Student: What is the target, and where does the antibody meet it?

Tutor: It is a MerR family transcriptional regulator from Nannocystis, possibly just one domain of it. The site is a mostly helical surface that mixes nonpolar and charged side chains.

Student: Here is the target sequence: MSFPLTTEELAKMANLTVPTIREWRRLGLFVGIKTTKKGGSGGVRILWAASAADRVAEIVKLKGEGWGTDALREKFAAEARAWQNG

And here is the starting antibody Fv: VH: EVQLVQSGAEVKKPGSSVKVSCKASGGTFRNLVISWVRQAPGQGLEWMGVIYIKVDLTNYAQKFQGRVTITADESTSTAYMELSSLRSEDTAVYYCARGRGLFLSFLSWGQGTLVTVSS VL: NFMLTQPHSVSESPGKTVTISCTRSSGSIGSSFVQWYQQRPGSAPTTVIYEDKKRPSGVPDRFSGSIDSSSNSASLTISGLKTEDEADYYCQSSAGGIFNVVFGGGTKLTVL

Modelled complex:
């Protein structure tokens, strides 16, 4: 599994801000998306699997269709559980 | 309005490589997302891969993984697709297409480049 | 991965309305945006619908796109058919990801 994206790169691809991506992560909208950590002098950085861009695209689409944050979190959490069990 | 102009037709022998160019104008090249799509004679459209120039990120359709390379040159505003180990089945018109953001909605298409692979 | 299935051909008279279907084989049609492309003989494709139902500048409003979750399909509807609409039409979507694009097999529209 490769982790080709920094949070900055992910935000740039989506035309979003880094704080927006971090807030969505805190809100549980990236459940099931793989990440890894890379240390440095400024602290730990998060690197994202390419599938993170897919998740951002889905969040943007569904928010535009009127989905709230709680509904999105529940959807992605249910999908993550199903994937683990199947 | 982004316009895409491709290099001319090519005739190639089996086992060789081809590199097709796609020059963009009318936009900020670094912000473009360029896909390559081919169409064999009488057939439908087949996606080959994409480059996100802003972040230098590429991805290829599994069918072409290992044979295709997509690159971009910001100094000339030109994207390239190189396909190696050519076979007769690779005879097709090759298109570049400009996507928009994460959704790969192709909004502009190049004119197409015919590549004929024959012995 | 999934497939997008279109009818091989459709035909209709000038001034009438035609609908071209695009059915997704697995996963929800609504999980990704659907695009529609028009290709006249000997020409490159042009985009008539993007992001399910948006029209690029210059595409007349007689072209419309829709999504039907119950049949897991997208549709392109062309009203007020003109002879210039005779072309091949392709739907396109992503396979659960921005990095994997699927096209439908294409539909030949004949305007009689």
């Amino acid at each position: 599994m490769s982790f080709p994206l920094t949070t900055e790169e992910l935000a740039k691809m989506a035309n979003l801000t880094v704080p927006t991506i971090r807030e969505w992560r805190r809100l549980g909208l990236f459940v099931g998306i793989k990440t890894t950590k890379k240390g440095g002098s400024g602290g730990v950085r998060i690197l994202w699997a390419a599938s993170a861009a897919d998740r951002v695209a889905e969040i943007v689409k569904l928010k535009g269709e009127g989905w709230g944050t709680d509904a999105l979190r529940e959807k992605f959490a249910a999908e993550a559980r199903a994937w683990q069990n199947g | 309005e982004v316009q895409l102009v491709q290099s001319g037709a090519e005739v190639k022998k089996p086992g060789s490589s081809v590199k097709v160019s796609c020059k963009a104008s009318g936009g900020t090249f670094r912000n473009l997302v360029i896909s390559w799509v081919r169409q064999a004679p009488g057939q439908g459209l087949e996606w080959m891969g994409v480059i996100y120039i802003k972040v230098d990120l590429t991805n290829y359709a599994q069918k072409f993984q290992g044979r295709v390379t997509i690159t971009a040159d910001e100094s000339t505003s030109t994207a390239y697709m190189e396909l190696s180990s050519l076979r007769s089945e690779d005879t097709a018109v090759y298109y570049c297409a400009r996507g928009r953001g994460l959704f790969l909605s192709f909004l502009s298409w190049g004119q197409g480049t015919l590549v004929t692979v024959s012995s | 991965n999934f497939m997008l299935t279109q009818p091989h051909s459709v035909s209709e008279s000038p001034g009438k309305t035609v609908t071209i279907s695009c059915t997704r084989s697995s996963g929800s049609i609504g999980s990704s945006f659907v695009q529609w492309y028009q290709q006249r003989p000997g020409s490159a494709p042009t985009t008539v619908i993007y992001e399910d139902k948006k029209r690029p500048s210059g595409v007349p409003d007689r072209f419309s796109g829709s999504i039907d979750s119950s049949s897991n399909s997208a549709s392109l509807t062309i009203s007020g058919l003109k002879t210039e609409d005779e072309a091949d039409y392709y739907c396109q979507s992503s396979a659960g990801g921005i990095f994997n694009v699927v096209f439908g097999g294409g539909t030949k529209l004949t305007v009689l």

How should I read the results?

Tutor: Every structure and binding effect here is computed, and however believable, none has been measured. Each candidate is compared with the reference, the best design so far. Antibody residues are marked VH or VL, target residues have no prefix, and numbering runs sequentially along each chain.

Student: What does VL F33G, in CDR-L1, do?

Tutor: Predicted binding is far weaker. The phenylalanine lies against the target's K61, and with glycine the complex cannot be modelled reliably. Lysine has a long hydrocarbon stem beneath its charge, and the ring probably gives that stem a surface to rest on.

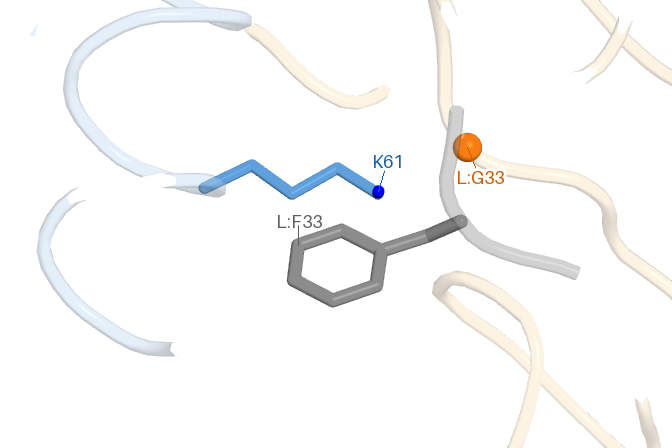
VL F33G beside K61, with the old side chain gray, the new one orange and target residues blue. Throughout, dashed lines are the polar contacts of just the one model drawn; the discussion ignores those that don't recur across predictions.

Student: And VL A95G, in CDR-L3?

Tutor: Predicted affinity rises, and this candidate becomes the reference. The alanine has no consistent target contact, and glycine only grazes D54, but the neighbours rearrange. The backbone hydrogen bond to D54 passes from VL I98 to VL G97, VL I98 leaves A53 and replaces VL F99 against A50, and VH V55 reaches K12. Losing the methyl group may let the loop settle more comfortably.

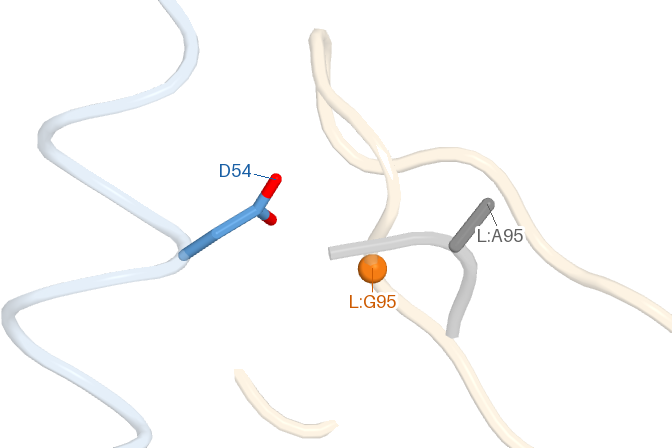
VL A95G near D54, with the old binder laid onto the new pose.

Student: What about glutamine in CDR-L1, with VL F33Q?

Tutor: It scores far below the reference. Glutamine still touches K61, but CDR-H3 shifts: VH L102 trades M13 and V56 for V60, which VH F103 loses. Reaching K61 is apparently not enough, and the rigid ring may also help position the rest of the interface.

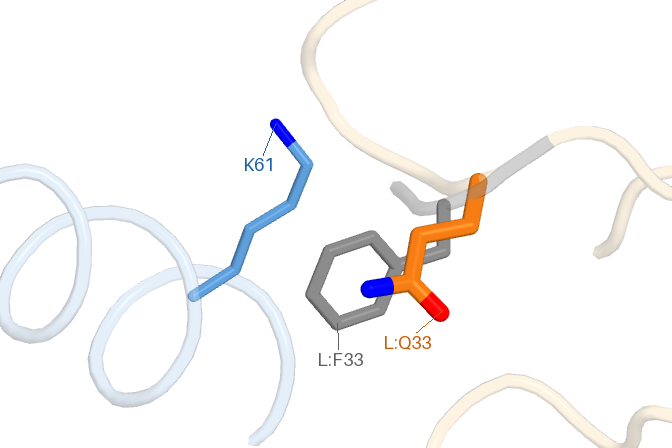
VL F33Q beside the target's K61.

Student: How does VH L102E, in CDR-H3, fare together with VL G30Y, in CDR-L1?

Tutor: Predicted affinity falls sharply, and no dependable pose emerges. In the reference, VH L102 nestles among M13, A14, V56 and A57, while the VL G30 backbone hydrogen-bonds to K61. Burying a charge in that nonpolar patch should be costly, though the tyrosine could share the blame.

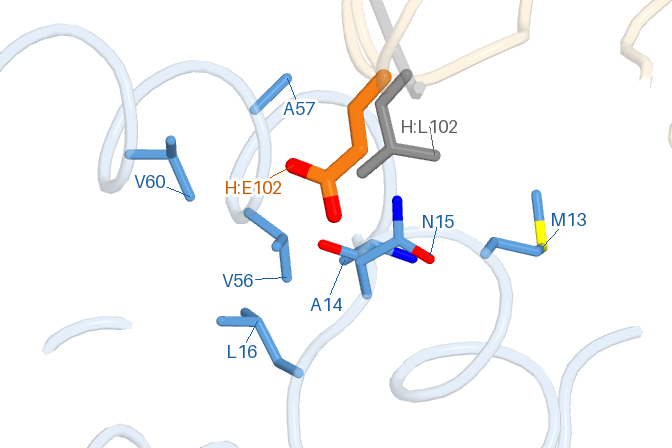
VH L102E laid onto the earlier pose, among target residues including M13, A14, V56 and A57.

Student: What happens with VL S31H, in CDR-L1?

Tutor: Predicted binding is weaker. Serine sits against E58, and histidine keeps that contact while adding a hydrogen bond to it. That looks like a gain, so the contacts do not explain the result.

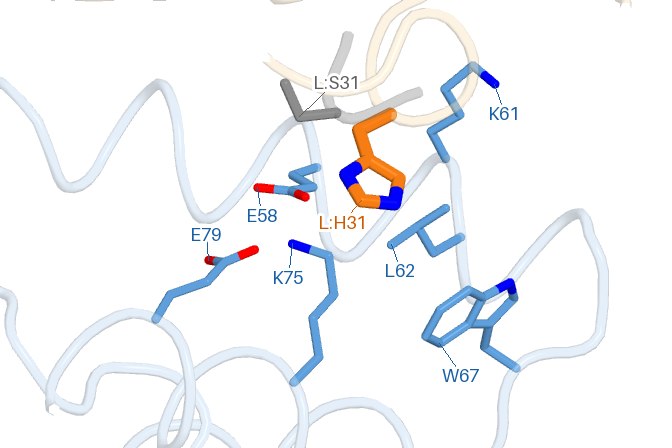
VL S31H with nearby target residues, including E58, K61 and L62.

Student: And VL D52L, in CDR-L2?

Tutor: This candidate scores far below the reference. Aspartate forms a salt bridge with K61, although it also lies near the similarly charged E65. Leucine finds no lasting partner, and VH V55 and VH L57 lose K12 and L5, respectively. The salt bridge seems to be worth much more than any relief from repulsion.

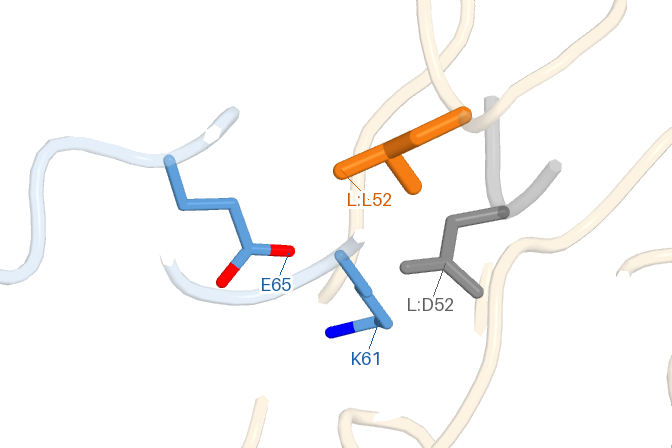
VL D52L near the target's K61 and E65.

Student: Suppose VH Y52E, in CDR-H2, comes with VL I98V, in CDR-L3?

Tutor: Predicted binding is much weaker, with no trustworthy placement of the antibody. In the reference, the tyrosine rests on M13 and the isoleucine on A50. Glutamate is a poor chemical match for methionine, and valine has less reach than isoleucine, but their effects cannot be separated here.

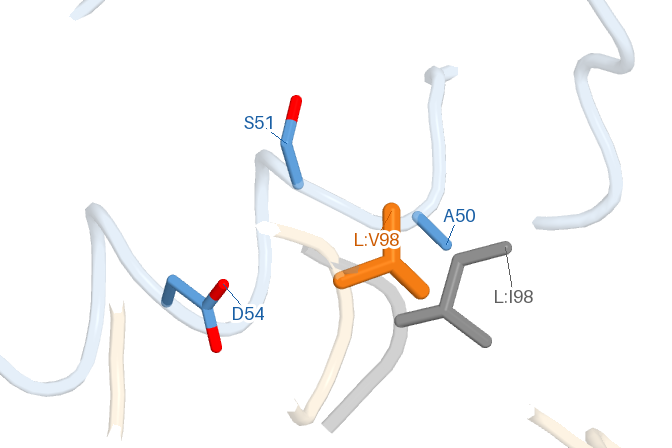
VL I98V near the target's A50, S51 and D54.

Student: What does removing a CDR-L1 side chain with VL S31G do?

Tutor: Predicted affinity falls. Where serine packs against E58, glycine merely brushes E58 and K61, and VH L57 loses L5. Since histidine also does worse, this position may suit a side chain that is present but small.

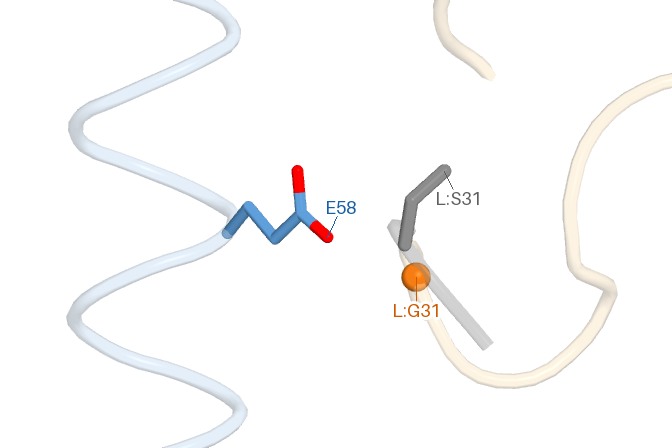
VL S31G beside the target's E58.

Student: And the same substitution next door, VL S32G?

Tutor: It scores below the reference. Both residues only skim K61, and hydrogen bonds actually appear from VL S31 to E58 and from the VL I98 backbone to D54. The contacts leave the loss unexplained, though glycine might make this loop too flexible.

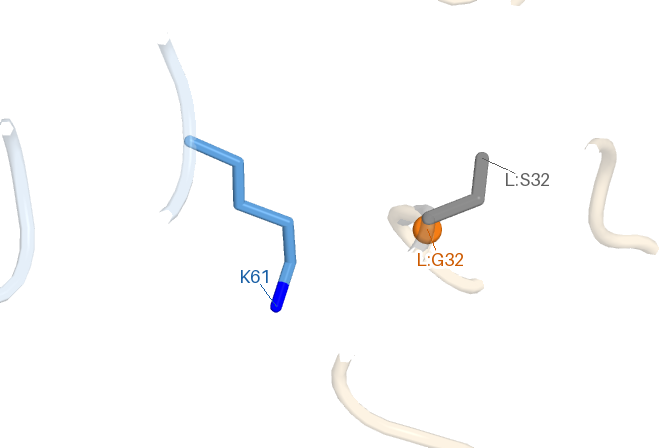
VL S32G beside the target's K61.

Student: How about VH G101N, in CDR-H3, with VL F33Y?

Tutor: Predicted binding is weaker, and the antibody sits differently. Asparagine presses against M13, which the glycine hardly reaches, while the VL ring now meets K12 instead of K61. Either substitution could drive the move, so this is no clean test of tyrosine's hydroxyl.

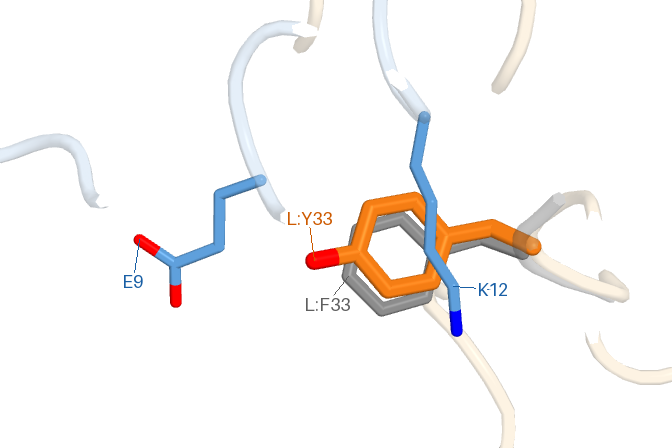
VL F33Y near E9 and K12, with the old binder laid onto the new pose.

Student: What if CDR-H2 carries both VH Y52M and VH V55S?

Tutor: The pair scores far below the reference, and the antibody's position becomes uncertain. In the reference, the tyrosine and valine both lean on M13, and the valine also touches K12. Swapping a rigid ring for a flexible chain, and a nonpolar branch for a small polar group, probably dismantles the surface that holds M13. Which substitution matters more is unknown.

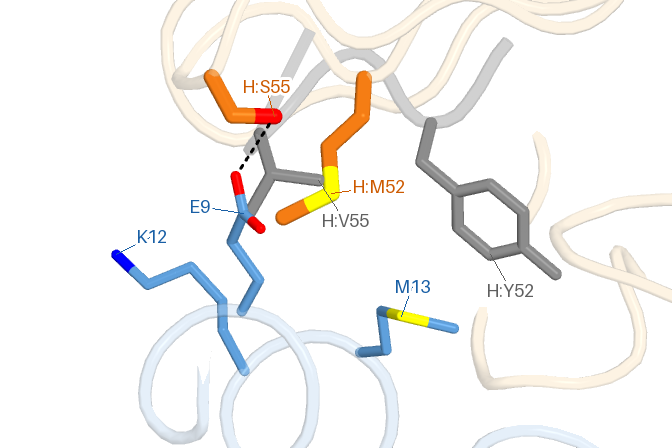
VH V55S and VH Y52M near the target's E9, K12 and M13.

Student: What comes of VH V55I, in CDR-H2, plus VL S31D?

Tutor: Predicted affinity falls steeply, and the pose changes. VH V55 lies on K12 and M13, whereas isoleucine ends up against A57 and E58, with a backbone hydrogen bond to K61. The aspartate leaves the serine's place by E58 and faintly touches K12 and N15. Repulsion from E58 is a plausible cause, but the pairing prevents a firm conclusion.

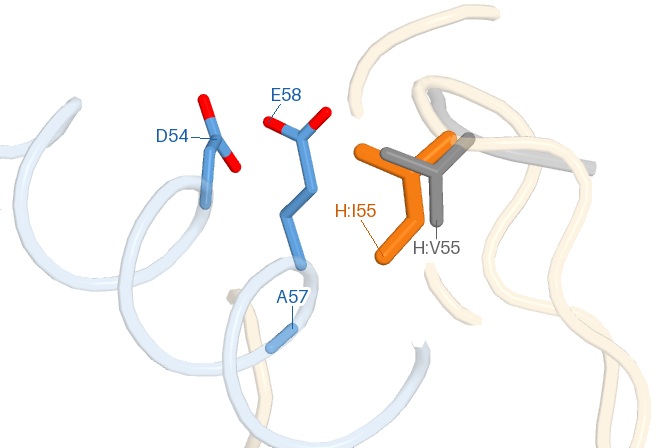
VH V55I near D54, A57 and E58, with the old binder laid onto the new pose.

Student: Back in CDR-L1, what does VL G30W do?

Tutor: It gives weaker predicted binding. Tryptophan keeps the glycine's backbone hydrogen bond to K61, and the VL S32 backbone adds another, so the contacts offer no explanation. Glycine can adopt backbone shapes that other residues find strained, and the loop may benefit from one here.

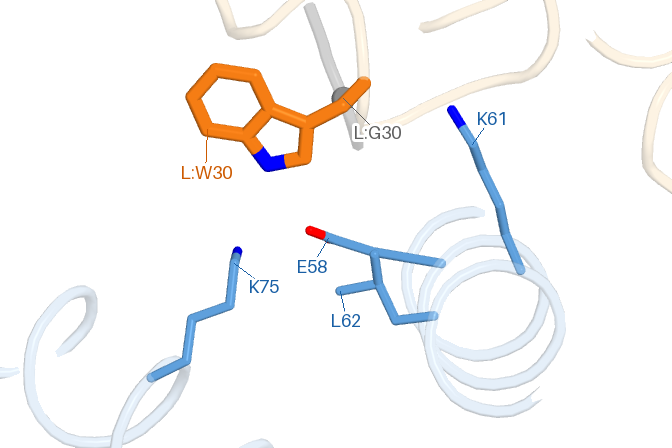
VL G30W with the target's E58, K61, L62 and K75.

Student: And VL G30P alongside VL G97N, in CDR-L3?

Tutor: This one scores below the reference. Both positions keep their backbone hydrogen bonds, to K61 and D54 respectively. VL S31 and VL S32 even gain hydrogen bonds to E58 and K61, and VL I98 reaches A53. Nothing there accounts for the loss, though replacing either glycine could strain its loop.

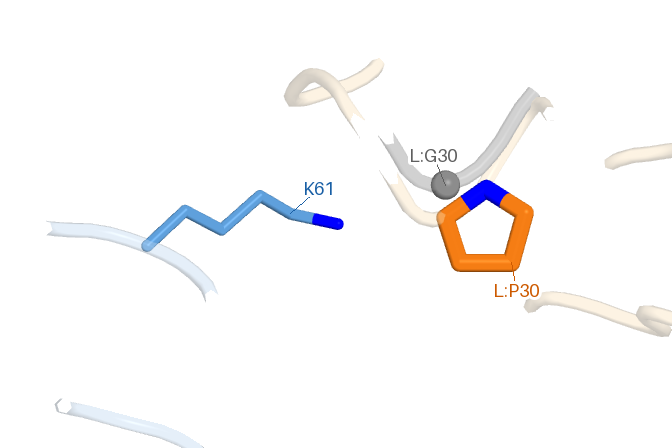
VL G30P beside the target's K61.

Student: How does VH L57I, in CDR-H2, do with VL I98T, in CDR-L3?

Tutor: Predicted binding is stronger, so both substitutions join VL A95G in the reference. The VH isoleucine keeps the leucine's contacts with L5 and M13 and adds E9. The VL threonine gives up packing against A50 but makes a backbone hydrogen bond to D54, and VL F99 gains one too. Different branching may fit the helix better, and a smaller, polar residue may help CDR-L3 close around the aspartate, but neither can be credited alone.

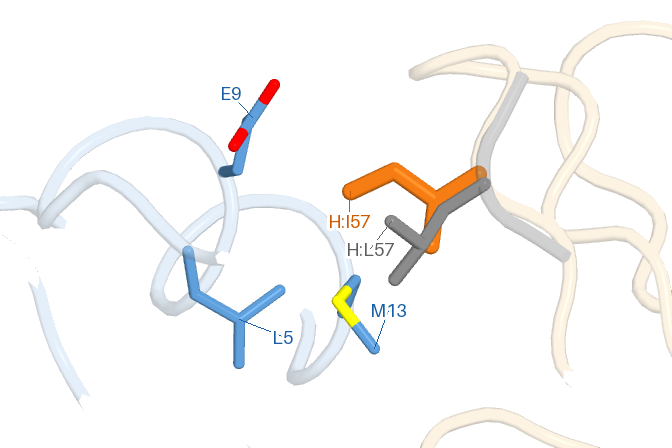
VH L57I among the target's L5, E9 and M13.

Student: What about dropping a hydroxyl in CDR-H2, with VH Y52F?

Tutor: Predicted affinity rises, making this the new reference. The ring stays on M13, and the contacts change elsewhere. VH I57 reaches S2, and VH T58 forms backbone hydrogen bonds with that same residue, while VH L102 loses a contact with A53. The ring alone seems sufficient for the methionine, and removing the hydroxyl may let the target's N-terminus lie closer along the loop.

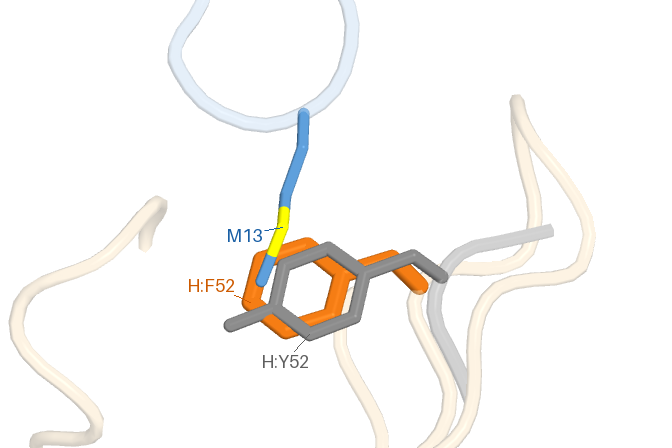
VH Y52F beside the target's M13.

Student: And adding a hydroxyl in CDR-H3, with VH F103Y?

Tutor: Predicted binding is essentially unchanged, and the reference keeps phenylalanine. That ring touches A57 and V60, whereas tyrosine retains only A57. The position appears to tolerate the hydroxyl without profiting from it.

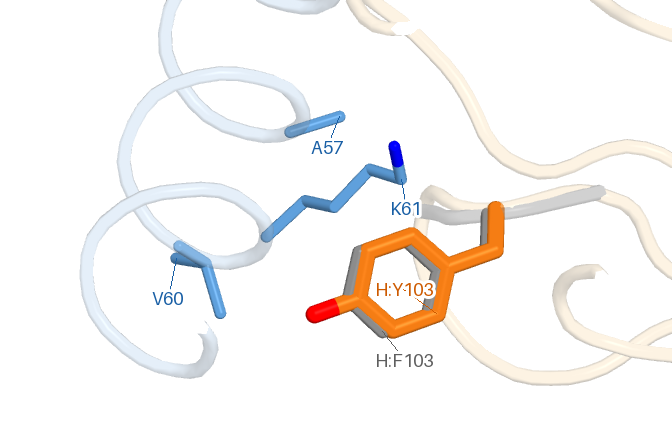
VH F103Y near the target's A57, V60 and K61.

Student: What does VH I57M do in CDR-H2?

Tutor: With methionine, predicted affinity falls. It holds on to L5 and M13 but loses the isoleucine's contacts with S2 and E9. Although VH V55 picks up E9, the backbone hydrogen bonds between VH T58 and S2 vanish, as does the hydrogen bond from VH K54 to N15. The stiffer, branched isoleucine probably supports this edge of the interface better.

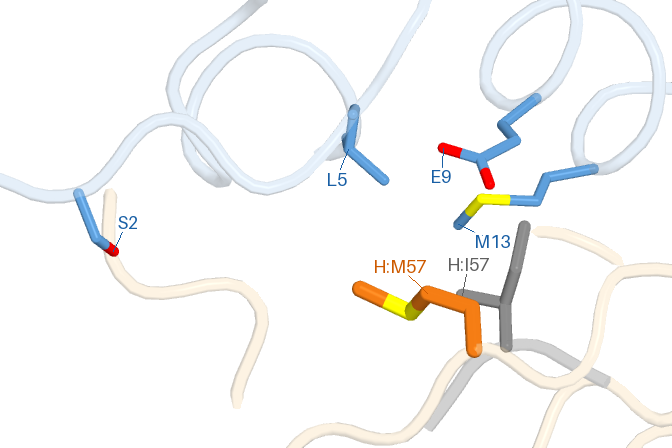
VH I57M among the target's S2, L5, E9 and M13.

Student: Which design is best overall?

Tutor: The one carrying VH Y52F, VH L57I, VL A95G and VL I98T. It scores far above the starting antibody, and its interface is predicted with confidence. Its sequence is: VH: EVQLVQSGAEVKKPGSSVKVSCKASGGTFRNLVISWVRQAPGQGLEWMGVIFIKVDITNYAQKFQGRVTITADESTSTAYMELSSLRSEDTAVYYCARGRGLFLSFLSWGQGTLVTVSS VL: NFMLTQPHSVSESPGKTVTISCTRSSGSIGSSFVQWYQQRPGSAPTTVIYEDKKRPSGVPDRFSGSIDSSSNSASLTISGLKTEDEADYYCQSSGGGTFNVVFGGGTKLTVL

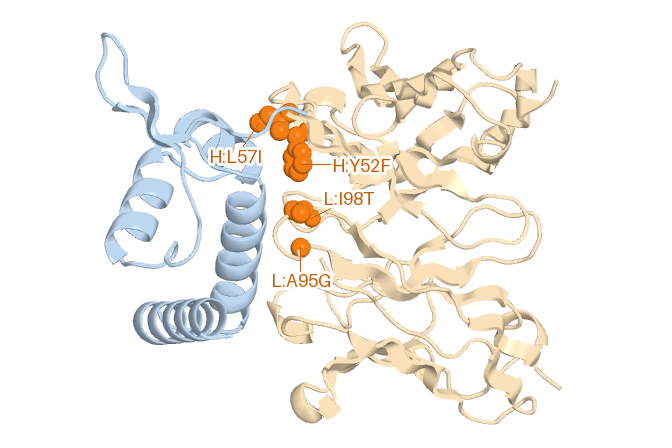
The whole final complex, with the target pale blue, the binder pale orange and side chains that differ from the start as orange spheres.

Student: So what does this target want from a binder?

Tutor: The predictions favor nonpolar cover for M13 and its neighbours: phenylalanine at VH 52, with branched side chains at VH V55, VH I57 and VH L102. VL F99 also reaches M13 in the final design, and either phenylalanine or tyrosine serves at VH 103, against A57. Around K61, they favor the ring of VL F33, the negative charge of VL D52 and hydrogen bonds from the CDR-L1 backbone, with VL G30, VL S31 and VL S32 left as they are. D54 is best met by the backbone of a CDR-L3 carrying the small residues VL G95, VL G97 and VL T98.

They argue against removing the ring or the salt bridge at K61 and against adding bulk at VL 30 or VL 31. Charged or polar side chains facing M13 also look unfavorable, though that evidence comes only from paired substitutions. Extra hydrogen bonds alone are a poor guide, since several candidates gain them while predicted affinity falls.